# Side-chain replacements in a minibinder against bacteriochlorophyll 4-vinyl reductase

The target was bacteriochlorophyll 4-vinyl reductase from Heliobacteriaceae, or possibly one domain of it. Its site was a largely helical surface with adjoining loops, mixing nonpolar and charged side chains. The binder had 73 residues, forming two helices, a connecting loop and a tail. All structures and binding changes were computed, not measured.

Target sequence: MDDIATHTYGKIGPNSIIQTVAALQERYGEGRTAEFLVNVGRGDLTQKLPAEMVDEQEFNDLVRSIQASFGNQELTQLLRRSGELTAAYLLKHRIPLPIQWILRILPVRAGLKMLLSAIEKNAWTFVGTGSYRFTMGDRPRITIERCLSCRGLSANEPICAFYEGTFQTLIRTLVDKEATVKETACSAKGAPACVYEIRLDVS

Starting binder: DLSEEDEAELRRLRAEMEELIRENEIDPDEFRRDLPSTPEGRAFFREFLRIARRYIRVLRRNHGSLFLEFLPQ

The two are predicted to dock like this:
Amino acid sequence: MDDIATHTYGKIGPNSIIQTVAALQERYGEGRTAEFLVNVGRGDLTQKLPAEMVDEQEFNDLVRSIQASFGNQELTQLLRRSGELTAAYLLKHRIPLPIQWILRILPVRAGLKMLLSAIEKNAWTFVGTGSYRFTMGDRPRITIERCLSCRGLSANEPICAFYEGTFQTLIRTLVDKEATVKETACSAKGAPACVYEIRLDVS
Amino acid sequence: DLSEEDEAELRRLRAEMEELIRENEIDPDEFRRDLPSTPEGRAFFREFLRIARRYIRVLRRNHGSLFLEFLPQ
Repeated sequence: MDDIATHTYGKIGPNSIIQTVAALQERYGEGRTAEFLVNVGRGDLTQKLPAEMVDEQEFNDLVRSIQASFGNQELTQLLRRSGELTAAYLLKHRIPLPIQWILRILPVRAGLKMLLSAIEKNAWTFVGTGSYRFTMGDRPRITIERCLSCRGLSANEPICAFYEGTFQTLIRTLVDKEATVKETACSAKGAPACVYEIRLDVS
Repeated sequence: DLSEEDEAELRRLRAEMEELIRENEIDPDEFRRDLPSTPEGRAFFREFLRIARRYIRVLRRNHGSLFLEFLPQ
């Protein structure tokens, strides 16, 4: 059934595109980035970055274009950096300072649960028509189904570094400075969903 | 959308947290799990959490979310 009742169906926030362009510019400089964007039909991004919700396919298309032009290793590094920049944006503009203080002072596992729950409430803005859920336990996990980042890609290793970098940076900043987030299952590698394991430093 | 009363309450609670942080000479970017290891740290922790629970209650009542939306702006 087509969900035409919502104006946001199939739309995501523009940060994934904005910050991926920023990551490209950091790595290759403005000139080479502009050349790449023109070559893949996105020369518009050299002039004006999106300010409104964008079609989710625009991010997937950009990811696929980067993979095709630079390969999976470069893609992963670029997307991880894009995710770090996205987290920085969220910390500066979207997460109220009192909430950040509260998360930092809570016991680590309570803070993590609170953060992941808050992300779940807003997940549609970055997974689009996909889904986001999490579980706590000895090894907390995030699961993204119908992952927008790796849709249509094939890889020998997990490649959804955009979400990995975003979650790790938020968790390290707000919950556990020594935490790691690693994608351990990926749809580009044949898994039914993308799974990110969170390891807290509980020593 | 927050009522004027709820917006004022959030502002008061934020100010209370800020003052508590300042009075205890806490760097809010450096909160640590070992903060409660001293009597002063434990007192700060208890009072801060008391205010924080009120802040969260007001925010959830009005928005259901602890974050501003992830949308651009």

Each round made replacements in the best design so far and was compared with it. Residues belong to the binder unless assigned to the target.

Round 1. Replacing arginine 14 with histidine and phenylalanine 70 with aspartate was predicted to strengthen binding. In the first helix, His14 kept contact with target Pro98 and Trp101 and added target Leu97. In the tail, Asp70 gave up packing against target Leu90, Asn122, Thr125 and Phe126, and only grazed target Arg94. These contacts did not readily explain the gain. Both replacements were carried forward.

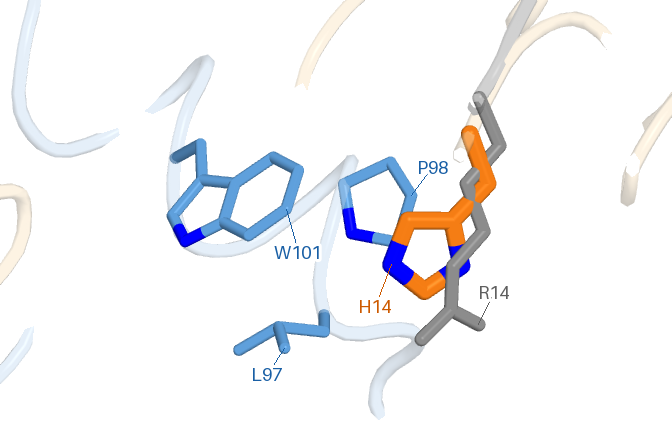
Arginine 14 to histidine beside target Leu97, Pro98 and Trp101, with the old side chain gray, the new one orange and target residues blue. These views use one predicted model apiece and draw its polar contacts as dashes; the description keeps to bonds found in a majority of the models.

Round 2. Phenylalanine 48 to methionine with glutamate 69 to aspartate likely made a far looser binder. In the second helix, Met48 still met target Trp101 and Ile105 but lost target Ile102, suggesting that a flexible chain filled this nonpolar patch less well. Asp69 lost the glutamate's marginal contacts. Neither was kept.

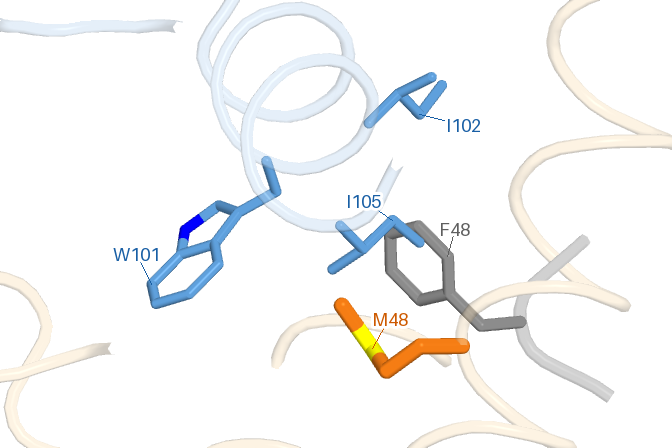
Phenylalanine 48 to methionine, with target Trp101, Ile102 and Ile105.

Round 3. Phenylalanine 31 to leucine with tyrosine 55 to tryptophan gave inferior predicted binding. In the connecting loop, Leu31 traded target Arg104 for target Trp101, and Asp29 lost its salt bridge to that arginine. In the second helix, the larger Trp55 reached only the same target Pro96, Pro98 and Ile99. The pair was dropped.

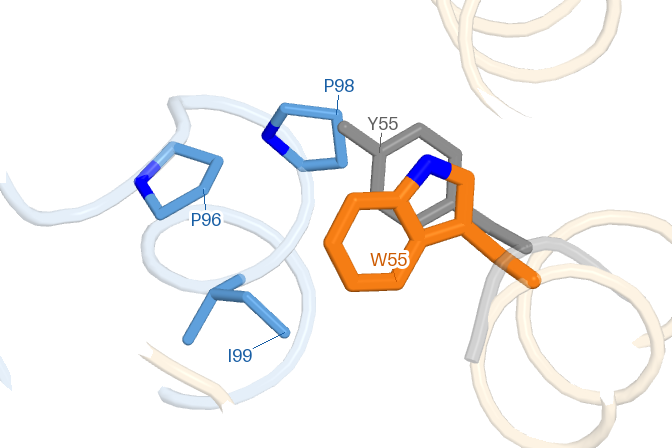
Tyrosine 55 to tryptophan, with target Pro96, Pro98 and Ile99.

Round 4. In the model, the leucine 71 to glycine and proline 72 to glutamate variant bound about as favorably as the best design so far. Both tail positions lost backbone hydrogen bonds to target Arg94, and position 72 left target Pro14, Glu52 and Met53. New Phe31 contacts may have compensated, or the tail's tip mattered little. Neither was adopted.

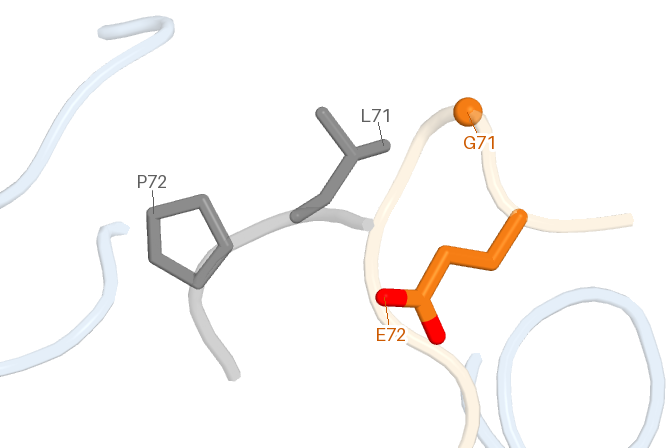
Proline 72 to glutamate and leucine 71 to glycine, with the old binder laid onto the new pose and no target residue close enough to draw.

Round 5. Phenylalanine 48 to histidine with leucine 66 to phenylalanine greatly weakened predicted binding. His48 retained only target Trp101, losing target Ile102 and Ile105, and the binder shifted. A polar ring probably suited those isoleucines poorly. In the tail, Phe66 kept the leucine's contacts with target Ile99, Met114 and Ala118. Both were discarded.

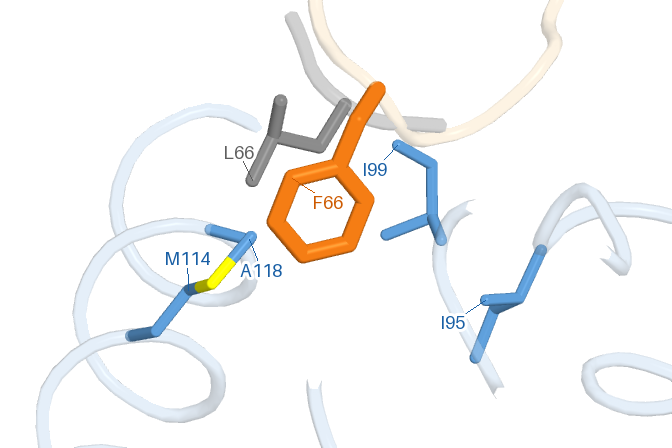
Leucine 66 to phenylalanine, with target Ile95, Ile99, Met114 and Ala118.

Round 6. Histidine 14 to phenylalanine with phenylalanine 48 to tryptophan was expected to make a much looser binder, and was not kept. Both new rings touched the same target residues as before, although Tyr55 lost target Pro96. The contacts hardly accounted for so large a decline; Trp48 may have been too bulky.

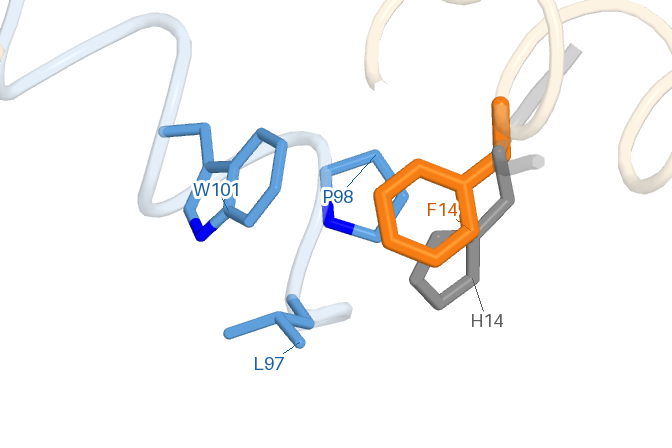
Histidine 14 to phenylalanine, with target Leu97, Pro98 and Trp101.

Round 7. Arginine 33 to isoleucine with leucine 68 to histidine left the binder inferior in modelled binding. In the connecting loop, Ile33 packed against target Ile105, but its hydrocarbon side chain could not replace the arginine's hydrogen bonds to the backbone of target Leu106 and Val175. His68 kept most of the leucine's contacts but lost a backbone hydrogen bond to target Arg94. Neither was retained.

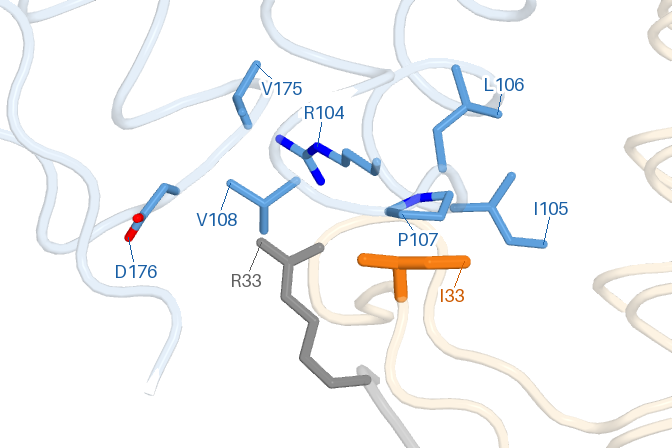
Arginine 33 to isoleucine, with target residues including Ile105, Leu106, Val108 and Val175.

Round 8. The aspartate 29 to asparagine and isoleucine 56 to phenylalanine variant was computed to bind less favorably. Uncharged Asn29 lost the salt bridge to target Arg104. In the second helix, Phe56 added target Ile99 to target Ile102 and Met114, but Tyr55 and Leu68 lost target Pro96, so the ring may have displaced its neighbors. The pair was dropped.

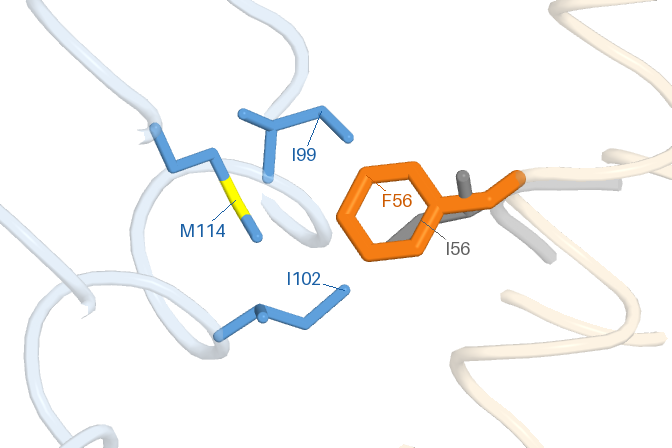
Isoleucine 56 to phenylalanine, with target Ile99, Ile102 and Met114.

Round 9. Isoleucine 21 to leucine with glutamate 69 to proline strengthened predicted binding. Leu21, in the first helix, still rested against target Trp101. Pro69 formed a backbone hydrogen bond to target Arg94, which the glutamate had only brushed, perhaps because proline stiffened the tail. Phe31 moved from target Ile105 onto target Leu174, Val175 and Lys177. Both replacements were carried forward, their separate contributions unknown.

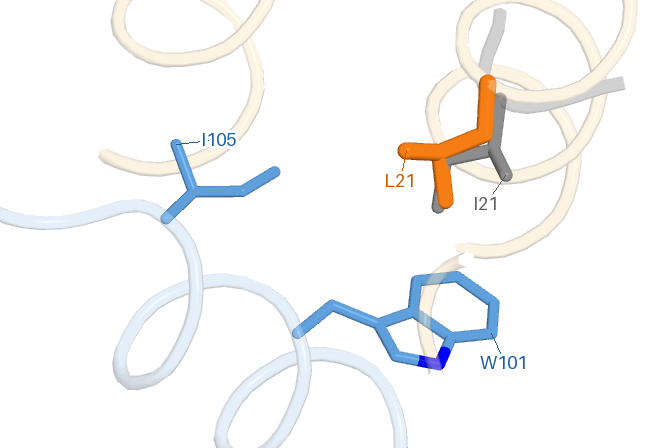
Isoleucine 21 to leucine, with target Trp101 and Ile105.

Round 10. Phenylalanine 48 to tyrosine with leucine 71 to phenylalanine likely loosened binding considerably. Tyr48 kept target Trp101, Ile102 and Ile105, and Phe71 gained packing against target Arg94, so the contacts offered no explanation. However, four different replacements of Phe48 had now accompanied large predicted losses, suggesting a need for its exact shape and nonpolar character. Neither replacement was kept.

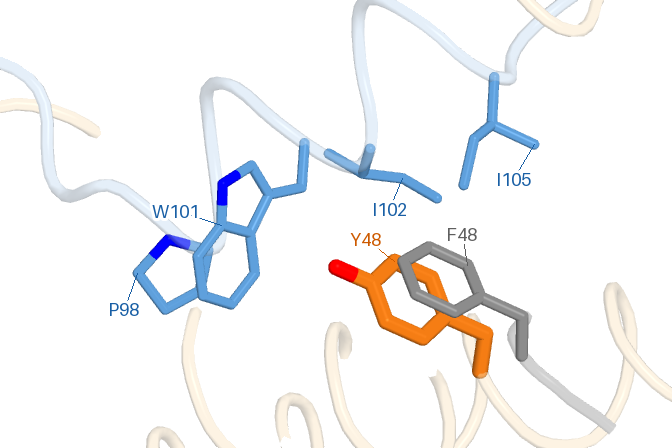
Phenylalanine 48 to tyrosine, with target Pro98, Trp101, Ile102 and Ile105.

Round 11. Phenylalanine 31 to leucine with alanine 52 to arginine presumably made an inferior binder, and was discarded. Leu31 left target Arg104 and the stretch from target Leu174 to Lys177 for target Trp101 and Ile105. As in round 3, the Asp29 salt bridge disappeared, suggesting that the ring helped position the loop. In the second helix, Arg52 placed a charge beside nonpolar target Ile102 without gaining partners.

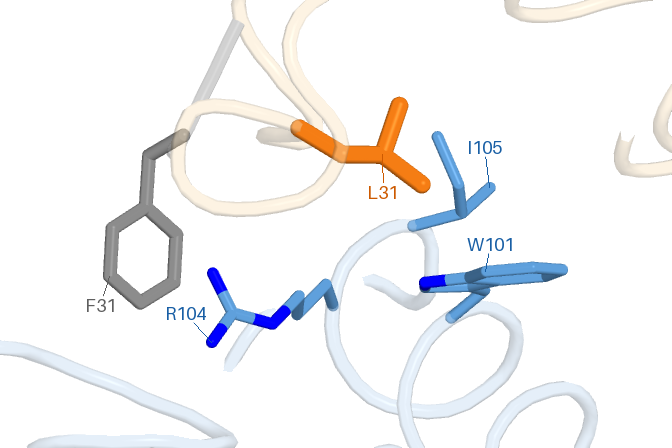
Phenylalanine 31 to leucine, with the old binder laid onto the new pose beside target Trp101, Arg104 and Ile105.

Round 12. In the model, the glutamate 18 to methionine and phenylalanine 45 to lysine variant bound far less favorably. Met18, in the first helix, still touched target Trp101, and Lys45, in the second, still touched target Ile105. A charged chain was probably a poor substitute for a ring against isoleucine, and Phe31 also left target Arg104 and Leu174. Both were dropped.

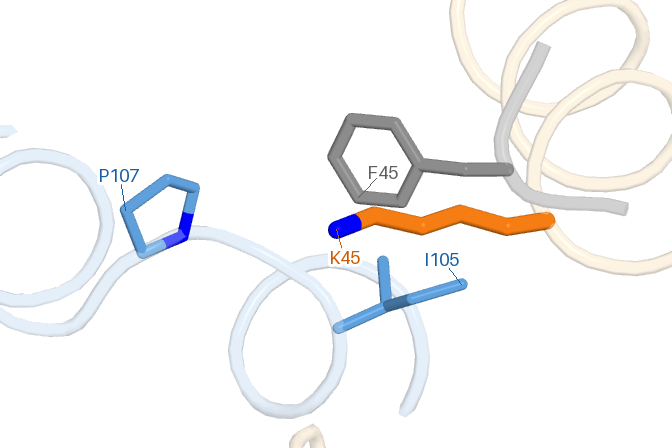
Phenylalanine 45 to lysine, with target Ile105 and Pro107.

Round 13. Leucine 49 to methionine with leucine 66 to proline was predicted to strengthen binding. In the second helix, Met49 packed against target Ile102 and Leu106, where the shorter leucine had only skimmed the latter. Pro66 preserved contact with target Ile99, Met114 and Ala118, and neighboring Phe67 gained target Ile99 and Leu115. Longer reach, a stiffer tail or both may have helped. The pair was carried forward.

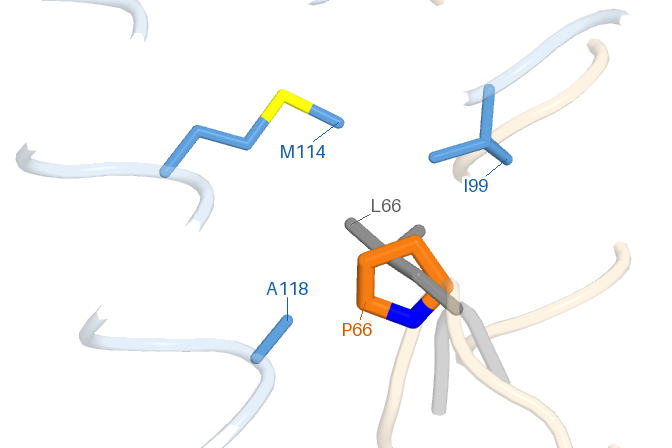
Leucine 66 to proline, with target Ile99, Met114 and Ala118.

Round 14. Glutamate 4 to proline with aspartate 29 to alanine likely made the binder neither appreciably tighter nor looser. Position 4, early in the first helix, had no lasting target contact either way. Ala29 lost the salt bridge to target Arg104, which therefore appeared dispensable. Neither was adopted.

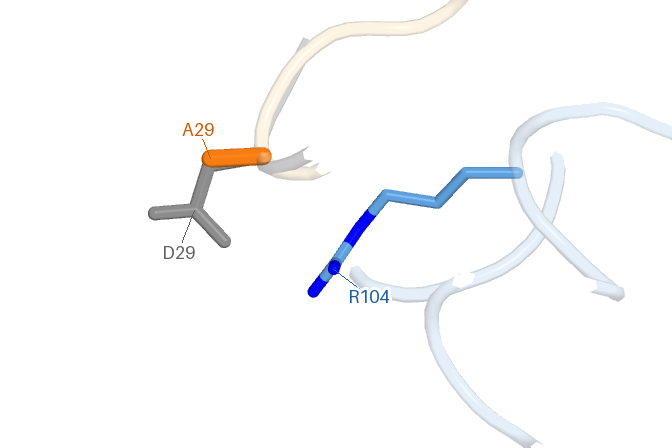
Aspartate 29 to alanine, with target Arg104.

Round 15. Tyrosine 55 to methionine with leucine 68 to tyrosine gave inferior modelled binding. Met55 held target Pro98 and Ile99 but lost target Pro96, possibly for want of a flat ring to lay against proline. Tyr68 picked up that proline and kept its backbone hydrogen bond to target Arg94, while Met49 lost target Ile102. Both were discarded.

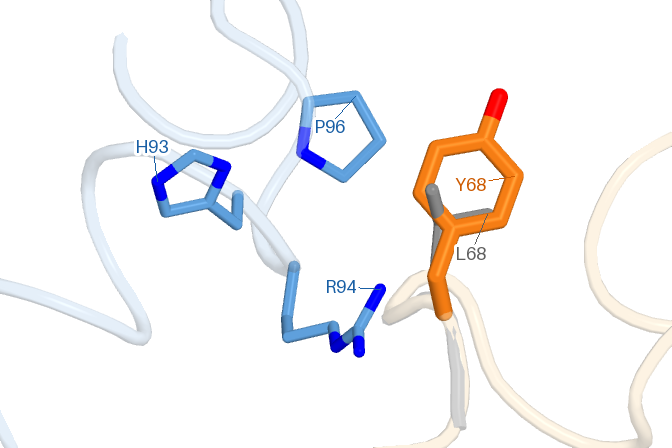
Leucine 68 to tyrosine, with target His93, Arg94 and Pro96.

Round 16. The proline 66 to histidine and leucine 68 to isoleucine variant was computed to bind far less favorably. His66 left target Ile99, Met114 and Ala118, a nonpolar patch probably unsuited to its polar ring. Ile68 lost the backbone hydrogen bond to target Arg94, perhaps because branching near the backbone altered the tail's path. Neither was kept.

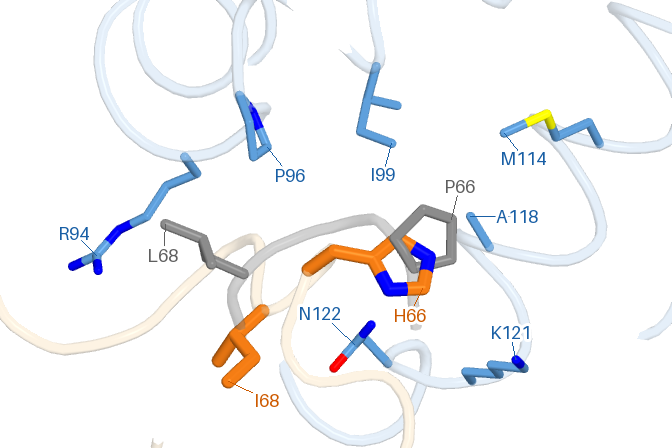
Leucine 68 to isoleucine and proline 66 to histidine, with target residues including Arg94, Ile99, Met114 and Ala118.

Round 17. Isoleucine 26 to valine with aspartate 29 to alanine left predicted binding essentially unchanged, and was not adopted. Loop position 26 made no persistent target contact with either side chain. Losing the salt bridge to target Arg104 again cost little, suggesting that the decline in round 8 owed more to Phe56 than to the missing charge.

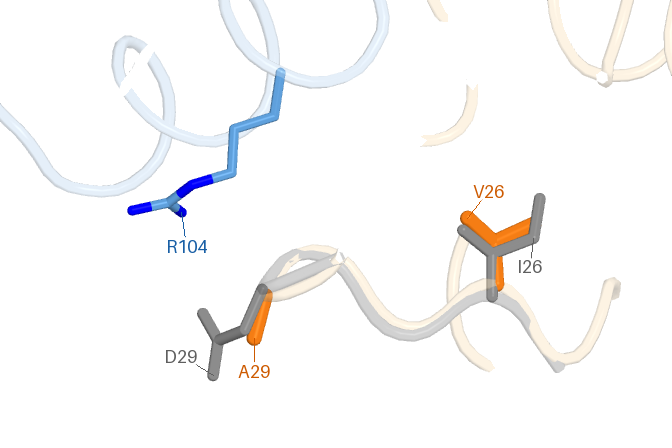
Aspartate 29 to alanine and isoleucine 26 to valine, with target Arg104.

Round 18. Methionine 49 to asparagine with leucine 59 to isoleucine likely made a looser binder. Short, polar Asn49 no longer reached target Ile102 or Leu106. In the same helix, Ile59 lost target Ile99 and only grazed target Pro96. Lost nonpolar packing plausibly explained the result, and both were dropped.

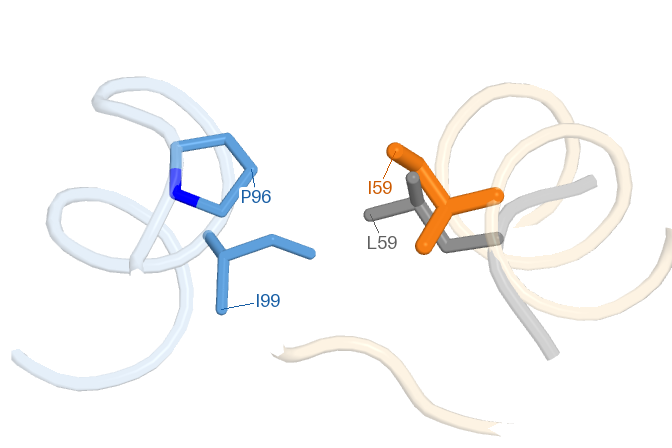
Leucine 59 to isoleucine, with target Pro96 and Ile99.

The best design overall came from round 13 and carried His14, Leu21, Met49, Pro66, Pro69 and Asp70. It was predicted to bind far better than the start, with a confidently modelled interface. In this complex, Asp70 formed a salt bridge with target Arg94 and a hydrogen bond with target Asn15.

Final binder: DLSEEDEAELRRLHAEMEELLRENEIDPDEFRRDLPSTPEGRAFFREFMRIARRYIRVLRRNHGSPFLPDLPQ

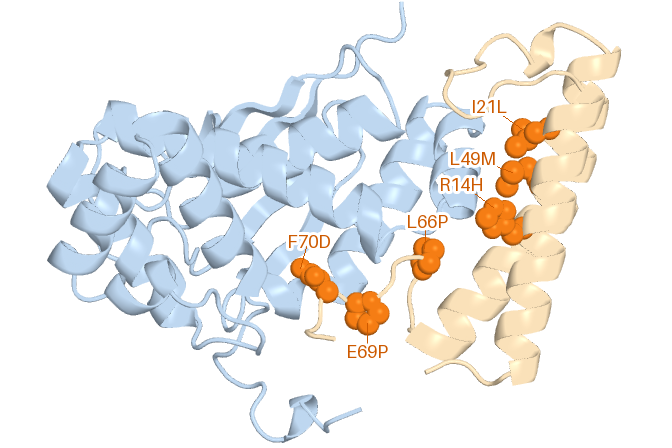
The whole final complex, with the target pale blue, the binder pale orange and side chains that differ from the start as orange spheres.

Because replacements came in pairs, preferences at single positions remained inferences. The predictions favored nonpolar cover from the second helix over the target stretch from Pro96 to Leu106: phenylalanine at 45 and especially 48, methionine at 49, alanine at 52, tyrosine at 55, isoleucine at 56 and leucine at 59. His14, Met17, Glu18 and Leu21 lay against target Trp101. In the connecting loop, the predictions favored Phe31 for packing and Arg33 for polar contacts, whereas the charge at 29 appeared optional. In the tail, they favored Pro66 and Phe67 against target Ile99 and Ala118, followed by Leu68, Pro69 and Asp70 along target Arg94; positions 71 and 72 seemed less important. They argued against replacing Phe48, placing polar or charged side chains at 45, 49, 52 or 66, and adding bulk at 55 or 56 merely to touch more of the target.